Student: The target is a phasin domain-containing protein.

Target sequence: MNAPLAQTFADLTRPLMSMASHDRADRLGDTWRHALSGIREDIRFIGQYRKVIAEKDELLAGKWPRHSAAYVSACRTNLATTLKRYTARVRAITEAEQEMTALGIPFATSSDAWDAMAIANRRAA

Starting binder: SVPEKIRKIMIEYAELISKADKKRREELTVEFKLDAFDIILESGDLSDEHFLALVNGSKVILEVKEAN

Here is the predicted structure of the unmutated complex.
Amino acid sequence: MNAPLAQTFADLTRPLMSMASHDRADRLGDTWRHALSGIREDIRFIGQYRKVIAEKDELLAGKWPRHSAAYVSACRTNLATTLKRYTARVRAITEAEQEMTALGIPFATSSDAWDAMAIANRRAA
Amino acid sequence: SVPEKIRKIMIEYAELISKADKKRREELTVEFKLDAFDIILESGDLSDEHFLALVNGSKVILEVKEAN
Repeated sequence: MNAPLAQTFADLTRPLMSMASHDRADRLGDTWRHALSGIREDIRFIGQYRKVIAEKDELLAGKWPRHSAAYVSACRTNLATTLKRYTARVRAITEAEQEMTALGIPFATSSDAWDAMAIANRRAA
Repeated sequence: SVPEKIRKIMIEYAELISKADKKRREELTVEFKLDAFDIILESGDLSDEHFLALVNGSKVILEVKEAN
């Protein structure tokens, strides 16, 4: 086996390995955006469930419960489920970010949401 | 501001969680999430800045909860 041939083969396959990494980066970026979008929904639903729970003792016209006990109970169950899903989504985001960092593939090239997050982090620092 | 409030409770909860046993860590993690959600909901604003502050704080808390 000739070292020049092995070097030439590596040079010819280098763009293909870069394209495979680029495709993986696109998939990771999509996963990241979808999890982030799911978390936005989780926050909205959590707000709705907590509002109903906070209103559990409210009466309409001083007489009729604003919410049935069954509805309040369902909101408590849904709140717990949504908190678990939120946690799972935060972990998915963390794993995607760790994987892209290990591969040297920046999120910013695949997601406008990354730019917004980077700006928010700089303002917080 | 909302990011500053979330970072403050993140630091406070991270310290409490690092000293707690396993059962108490789970309780404190839930408490952090509810307090952070309240901060965002009271602001009335789900801007990208506030949303990302919540996510970043949650990442830190989960790391601390699971650290050995």

The structures here are models, so every effect on binding is predicted rather than measured. What happens when the binder's Ser58 goes to Ala?

Tutor: Computed binding goes down. Ser58 hydrogen-bonds to target Tyr86 and rests against that ring and target Val90. Alanine lacks the hydroxyl, which may explain the loss, but the mutant cannot be placed reliably.

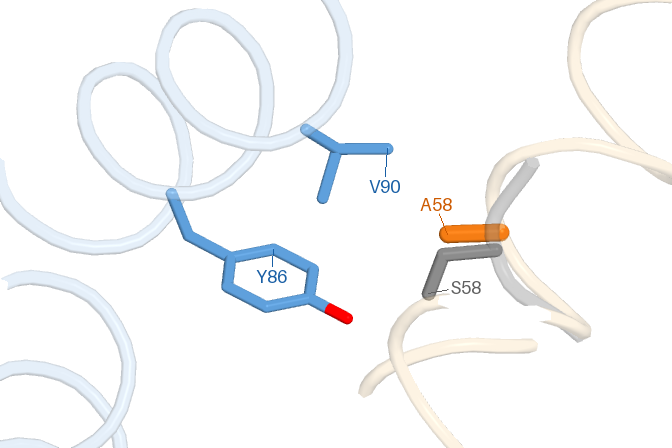
Binder Ser58 to Ala beside target Tyr86 and Val90, with the old side chain gray, the new one orange and target residues blue. The close-ups each come from a single predicted structure, whose polar contacts are dashed; the text follows the consensus of the predictions, so the two can differ.

Student: And Ser58 to Phe?

Tutor: Predicted affinity increases, and this mutant becomes the baseline. The ring gives up the hydrogen bond but lies against target Tyr86, Thr87 and Val90, so added nonpolar contact probably compensates. The binder also shifts, and its Lys33 gains a hydrogen bond to the backbone of target Leu83.

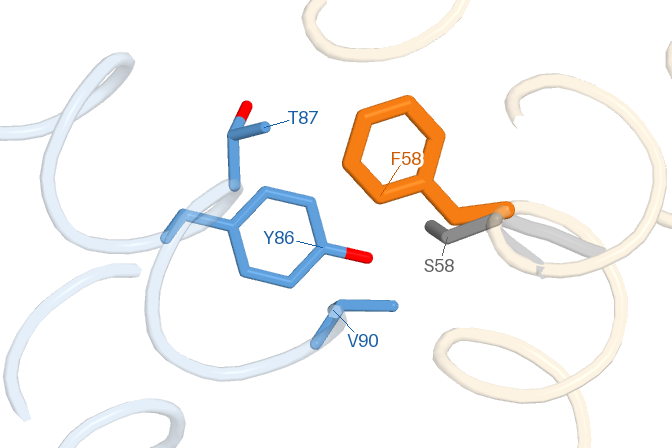
Binder Ser58 to Phe, with target Tyr86, Thr87 and Val90.

Student: What about Leu41 to Asn, in the binder's second helix?

Tutor: It is predicted to be neutral, so leucine stays. Leu41 meets target Gly47, whereas asparagine only grazes target Arg50. As the pose moves, binder Lys33 and Leu34 leave target Leu83 while binder Lys59 reaches target Ile93, perhaps an even trade.

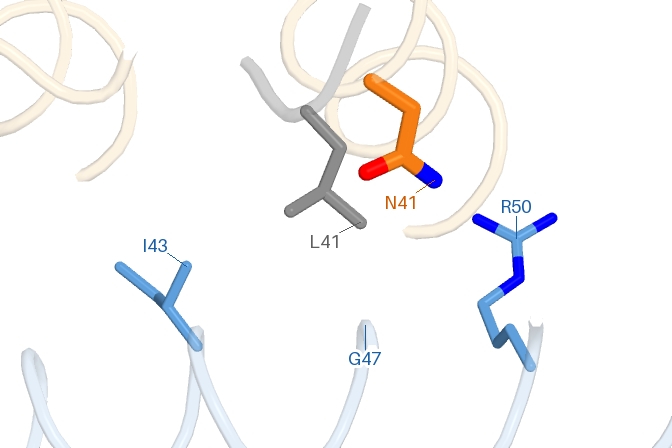
Binder Leu41 to Asn, with target Ile43, Gly47 and Arg50.

Student: Leu54 to Ala, in the third helix?

Tutor: Predicted affinity decreases. Leucine leans on target Ile43, while alanine only brushes target Tyr86 in a shifted pose. This baseline seems to need that hydrophobic support.

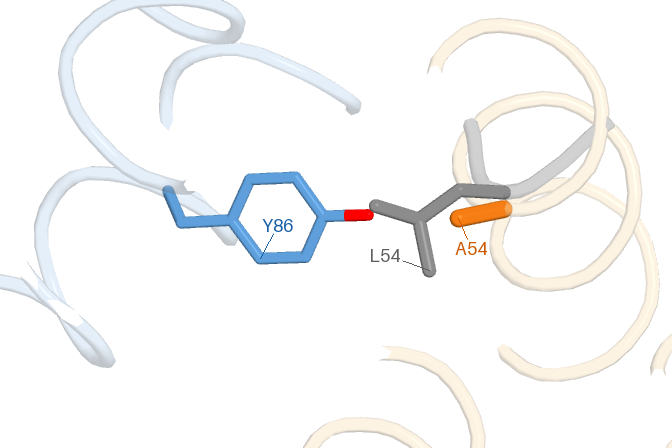
Binder Leu54 to Ala, with target Tyr86.

Student: How does Asp48 to Leu fare, earlier in that helix?

Tutor: It is predicted to be strongly deleterious. Asp48 forms a salt bridge with target Arg40, which uncharged leucine cannot do, and no dependable binding arrangement emerges.

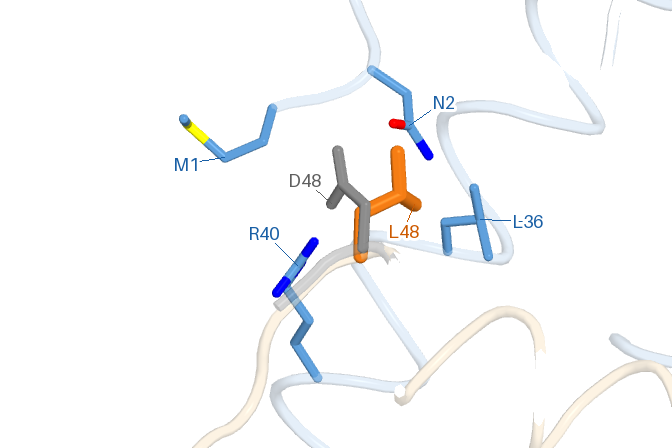
Binder Asp48 to Leu, near target Leu36 and Arg40.

Student: What does Phe58 to Trp do?

Tutor: Computed binding drops sharply, and the binder's placement becomes uncertain. Phenylalanine fits against target Tyr86, Thr87 and Val90, where the larger double ring may not have room.

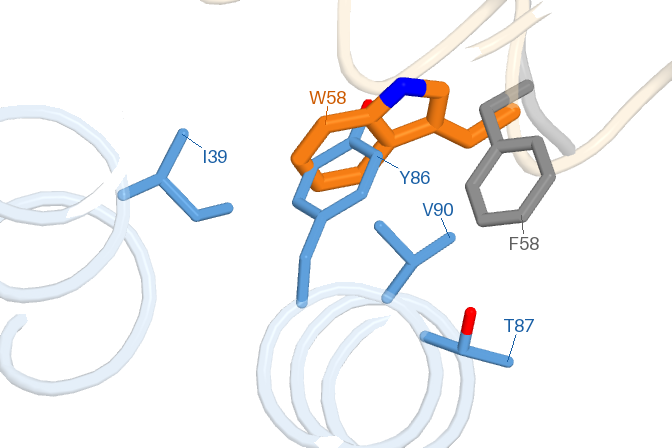
Binder Phe58 to Trp, with target Ile39, Tyr86, Thr87 and Val90.

Student: And Leu62 to Glu, a turn further along?

Tutor: Predicted affinity decreases greatly. Leu62 touches target Val90, and a charge is probably costly beside that nonpolar side chain, though the mutant's model is too uncertain to show it.

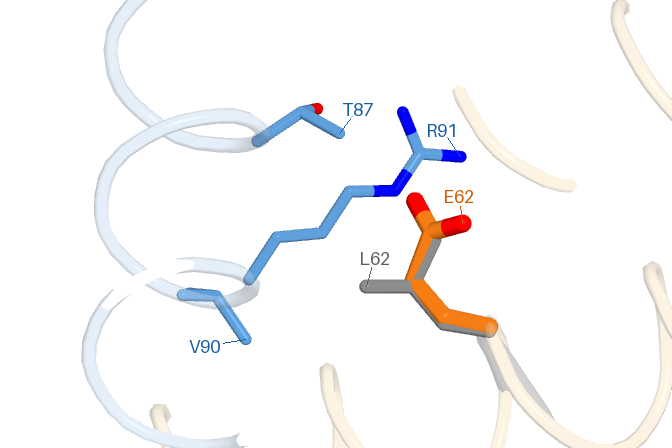
Binder Leu62 to Glu, with target Thr87, Val90 and Arg91.

Student: Ile11 to Glu, in the binder's first helix?

Tutor: Computed binding is essentially unchanged, and the baseline stands. Neither side chain makes lasting contact with the target, which is the likely reason.

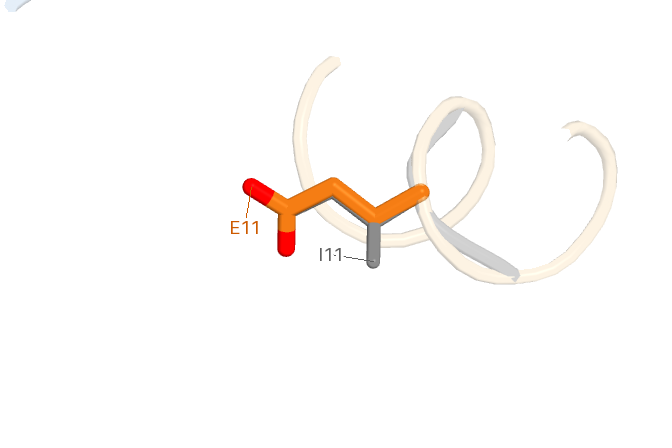
Binder Ile11 to Glu, with no target residue near enough to show.

Student: What about Lys33 to His, in the second helix?

Tutor: The swap is predicted to be highly deleterious. Lys33 lies along target Leu83 and Tyr86, hydrogen-bonding to target Thr87 and the Leu83 backbone. The mutant has no trustworthy pose; histidine may be too short and rigid to reproduce those bonds.

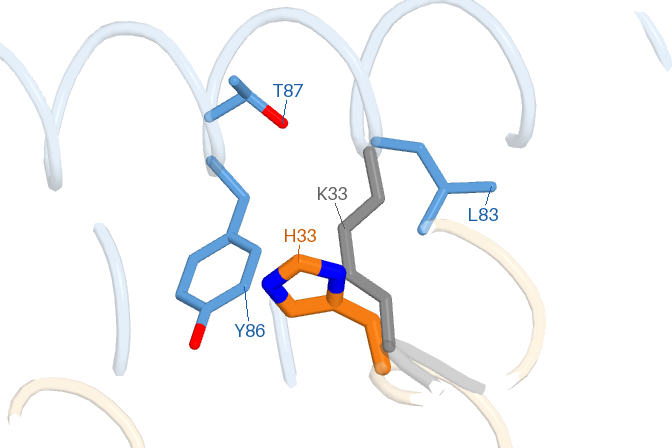
Binder Lys33 to His, with target Leu83, Tyr86 and Thr87.

Student: Phe51 to Trp, in the third helix?

Tutor: Computed binding goes far down. Phe51 nestles against target Ile39, Arg40 and Ile43. With tryptophan the binder finds no clear seat, suggesting that extra bulk crowds this patch.

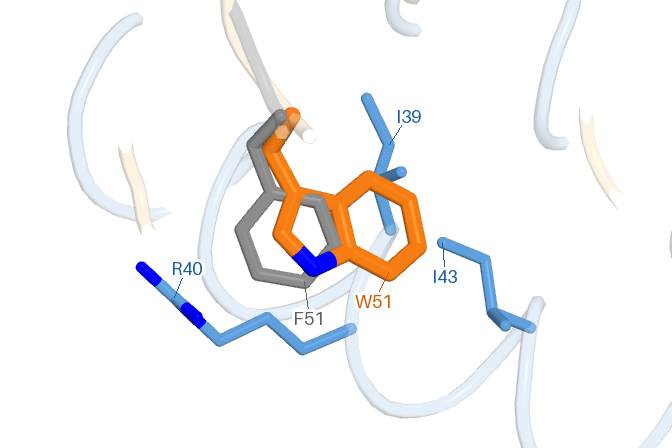
Binder Phe51 to Trp, with target Ile39, Arg40 and Ile43.

Student: How about Asp48 to Val?

Tutor: Predicted affinity falls steeply, and the complex is poorly defined. Two differently shaped nonpolar residues now fare badly here, pointing to the charge pairing with target Arg40 as what matters.

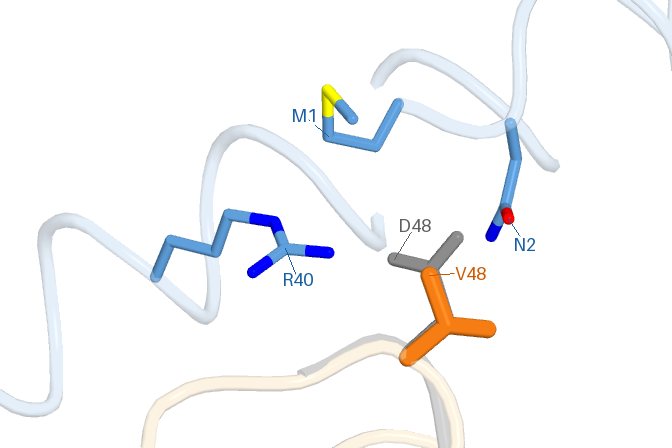
Binder Asp48 to Val, with target Met1, Asn2 and Arg40.

Student: And Gly57 to Tyr, in the same helix?

Tutor: That is predicted to be severely deleterious. Gly57 only skims target Trp114. There may be no space for a large ring, but without a reliable pose the contacts do not settle the cause.

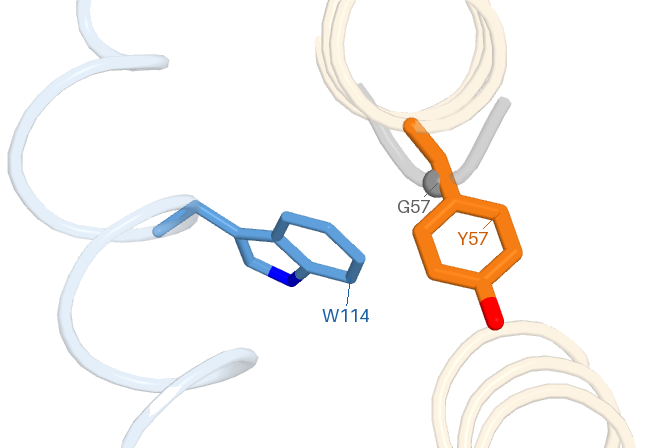
Binder Gly57 to Tyr, with target Trp114.

Student: What happens with Lys33 to Phe?

Tutor: Computed binding goes down heavily, leaving the docking uncertain. Phenylalanine offers nonpolar surface but cannot replace lysine's hydrogen bonds to target Leu83 and Thr87, which probably contributes.

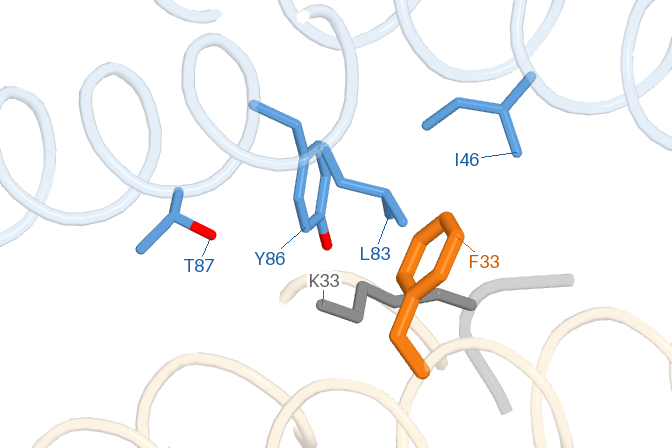
Binder Lys33 to Phe, with target Ile46, Leu83, Tyr86 and Thr87.

Student: Asp38 to Glu, also in the second helix?

Tutor: Predicted affinity decreases. Both acids form a salt bridge with target Arg50, but the pose shifts. Binder Leu34 loses its packing against Arg50, and binder Leu46 loses its backbone hydrogen bond to target Arg40. The longer side chain apparently keeps the bridge at the expense of other contacts.

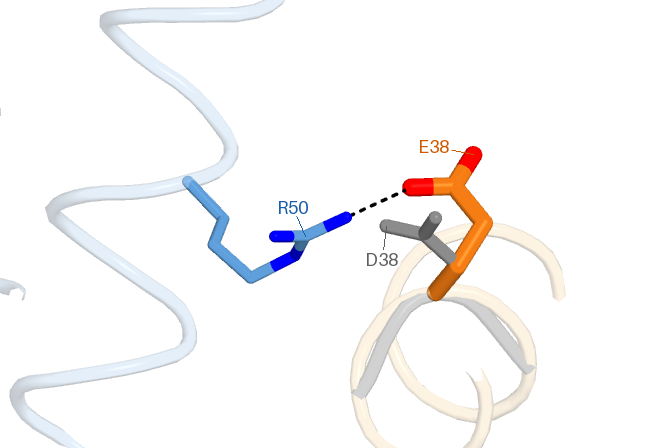
Binder Asp38 to Glu, with target Arg50.

Student: What about Phe51 to Leu?

Tutor: Computed binding goes up greatly, making this the new baseline. Leucine keeps contact with target Arg40 and exchanges target Ile39 and Ile43 for Leu36. Binder Leu46, Leu52 and Leu54 gain packing against target Arg40, Trp32 and Tyr86 respectively, although binder Leu62 leaves target Val90. A smaller hydrophobic residue may let its neighbors settle more closely.

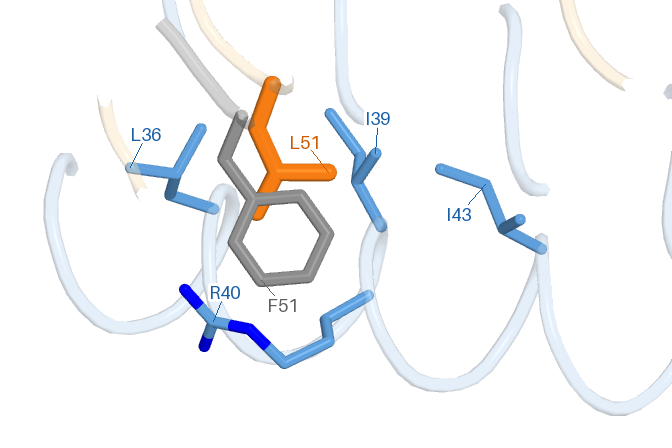
Binder Phe51 to Leu, with target Leu36, Ile39, Arg40 and Ile43.

Student: And Leu54 to Ala on this baseline?

Tutor: Here it is predicted to be beneficial, and it is carried forward. Leucine's contacts with target Ile43 and Tyr86 shrink to a light touch on Tyr86, while binder Val55 gains target Ile39. Binder Leu34 loses its backbone hydrogen bond to target Arg50, and binder Ile40 leaves Ile43, so the contacts do not readily explain the gain. The same swap lowers computed binding alongside Phe51, so its effect depends on what occupies that position, one helical turn away.

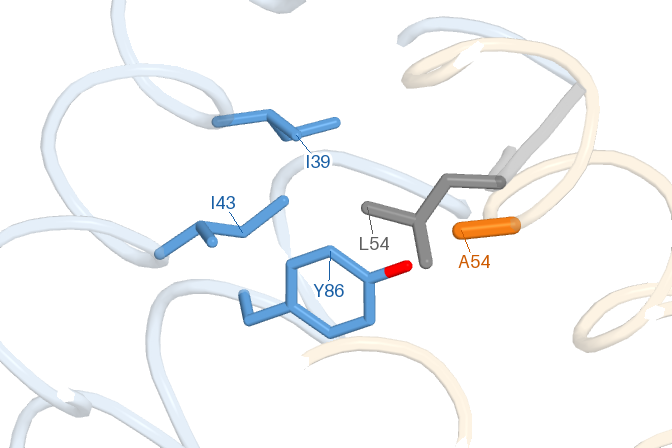
Binder Leu54 to Ala, with target Ile39, Ile43 and Tyr86.

Student: How does Phe58 to Leu do?

Tutor: Predicted affinity holds about level, so phenylalanine stays. Leucine misses target Thr87 but still covers Tyr86 and Val90, which may suffice. Binder Ile40, Leu46 and Leu51 pick up target Ile43, while Leu51 lets go of target Leu36.

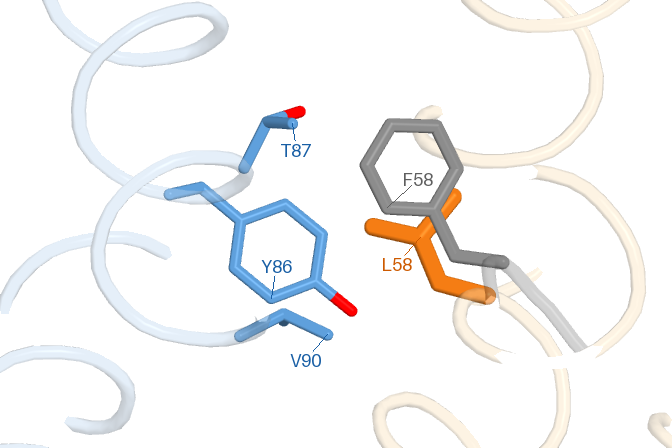
Binder Phe58 to Leu, with target Tyr86, Thr87 and Val90.

Student: Leu51 to Tyr?

Tutor: Computed binding goes down. Tyrosine touches target Arg40 and Ile43 but not Leu36. Binder Leu52 gains target Ser110, yet binder Leu41 loses target Ile43, binder Asp48 loses target Leu36, and the backbone bond from binder Leu46 to Arg40 disappears. An aromatic ring again seems too bulky here.

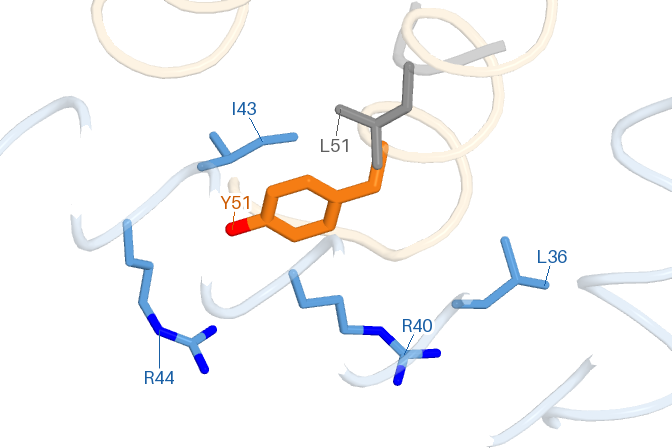
Binder Leu51 to Tyr, with target Leu36, Arg40, Ile43 and Arg44.

Student: And Lys33 to Tyr?

Tutor: The mutant is predicted to be deleterious. Tyrosine sits against target Ile46, Leu83 and Tyr86 without lysine's hydrogen bonds. Binder Leu34 regains its bond to target Arg50 and binder Ile40 and Leu46 reach target Ile43, while binder Val55 loses target Ile39. The added contacts apparently cannot make up for lysine's polar tip.

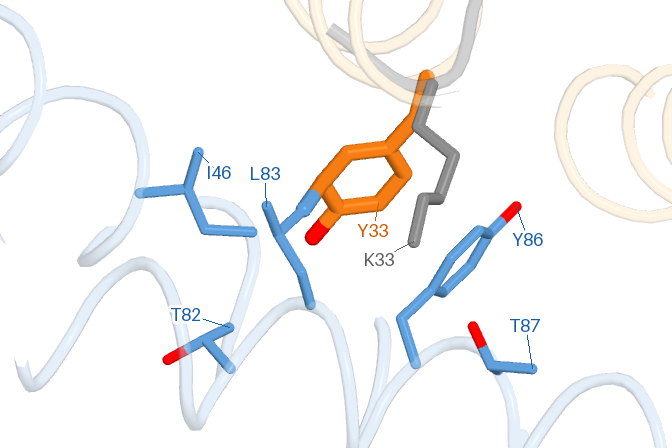
Binder Lys33 to Tyr, near target Ile46, Leu83, Tyr86 and Thr87.

Student: Which design comes out best?

Tutor: The one combining Ser58 to Phe, Phe51 to Leu and Leu54 to Ala. Its predicted affinity is far above the starting binder's, and its interface is modeled with confidence.

Its sequence is: SVPEKIRKIMIEYAELISKADKKRREELTVEFKLDAFDIILESGDLSDEHLLAAVNGFKVILEVKEAN

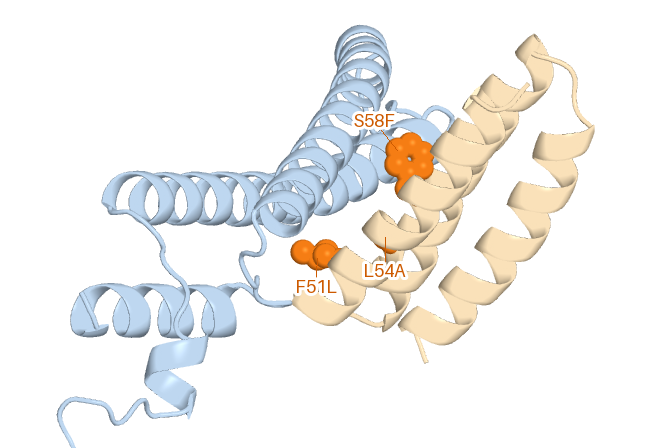
The whole final complex, with the target pale blue, the binder pale orange and the side chains that differ from the start as orange spheres.

Student: So what does this target want from a binder?

Tutor: The predictions favor well-sized hydrophobic residues on the binder's second and third helices, held by specific polar contacts. Position 58 suits phenylalanine or leucine against target Tyr86 and Val90. Position 51 suits leucine against target Leu36 and Arg40, and with that leucine present, alanine is preferred at 54.

The favored polar anchors are binder Lys33, bonding to target Leu83 and Thr87, binder Asp48, pairing with target Arg40, and binder Asp38, pairing with target Arg50. Binder Phe37 adds packing, and binder Lys59 and Glu66 pair with target Glu97 and Arg91, though no swap tests them.

In the binder, the predictions argue against aromatics at 51, tryptophan or very small residues at 58, tyrosine at 57, glutamate at 38 or 62, rings at 33 and nonpolar replacements at 48.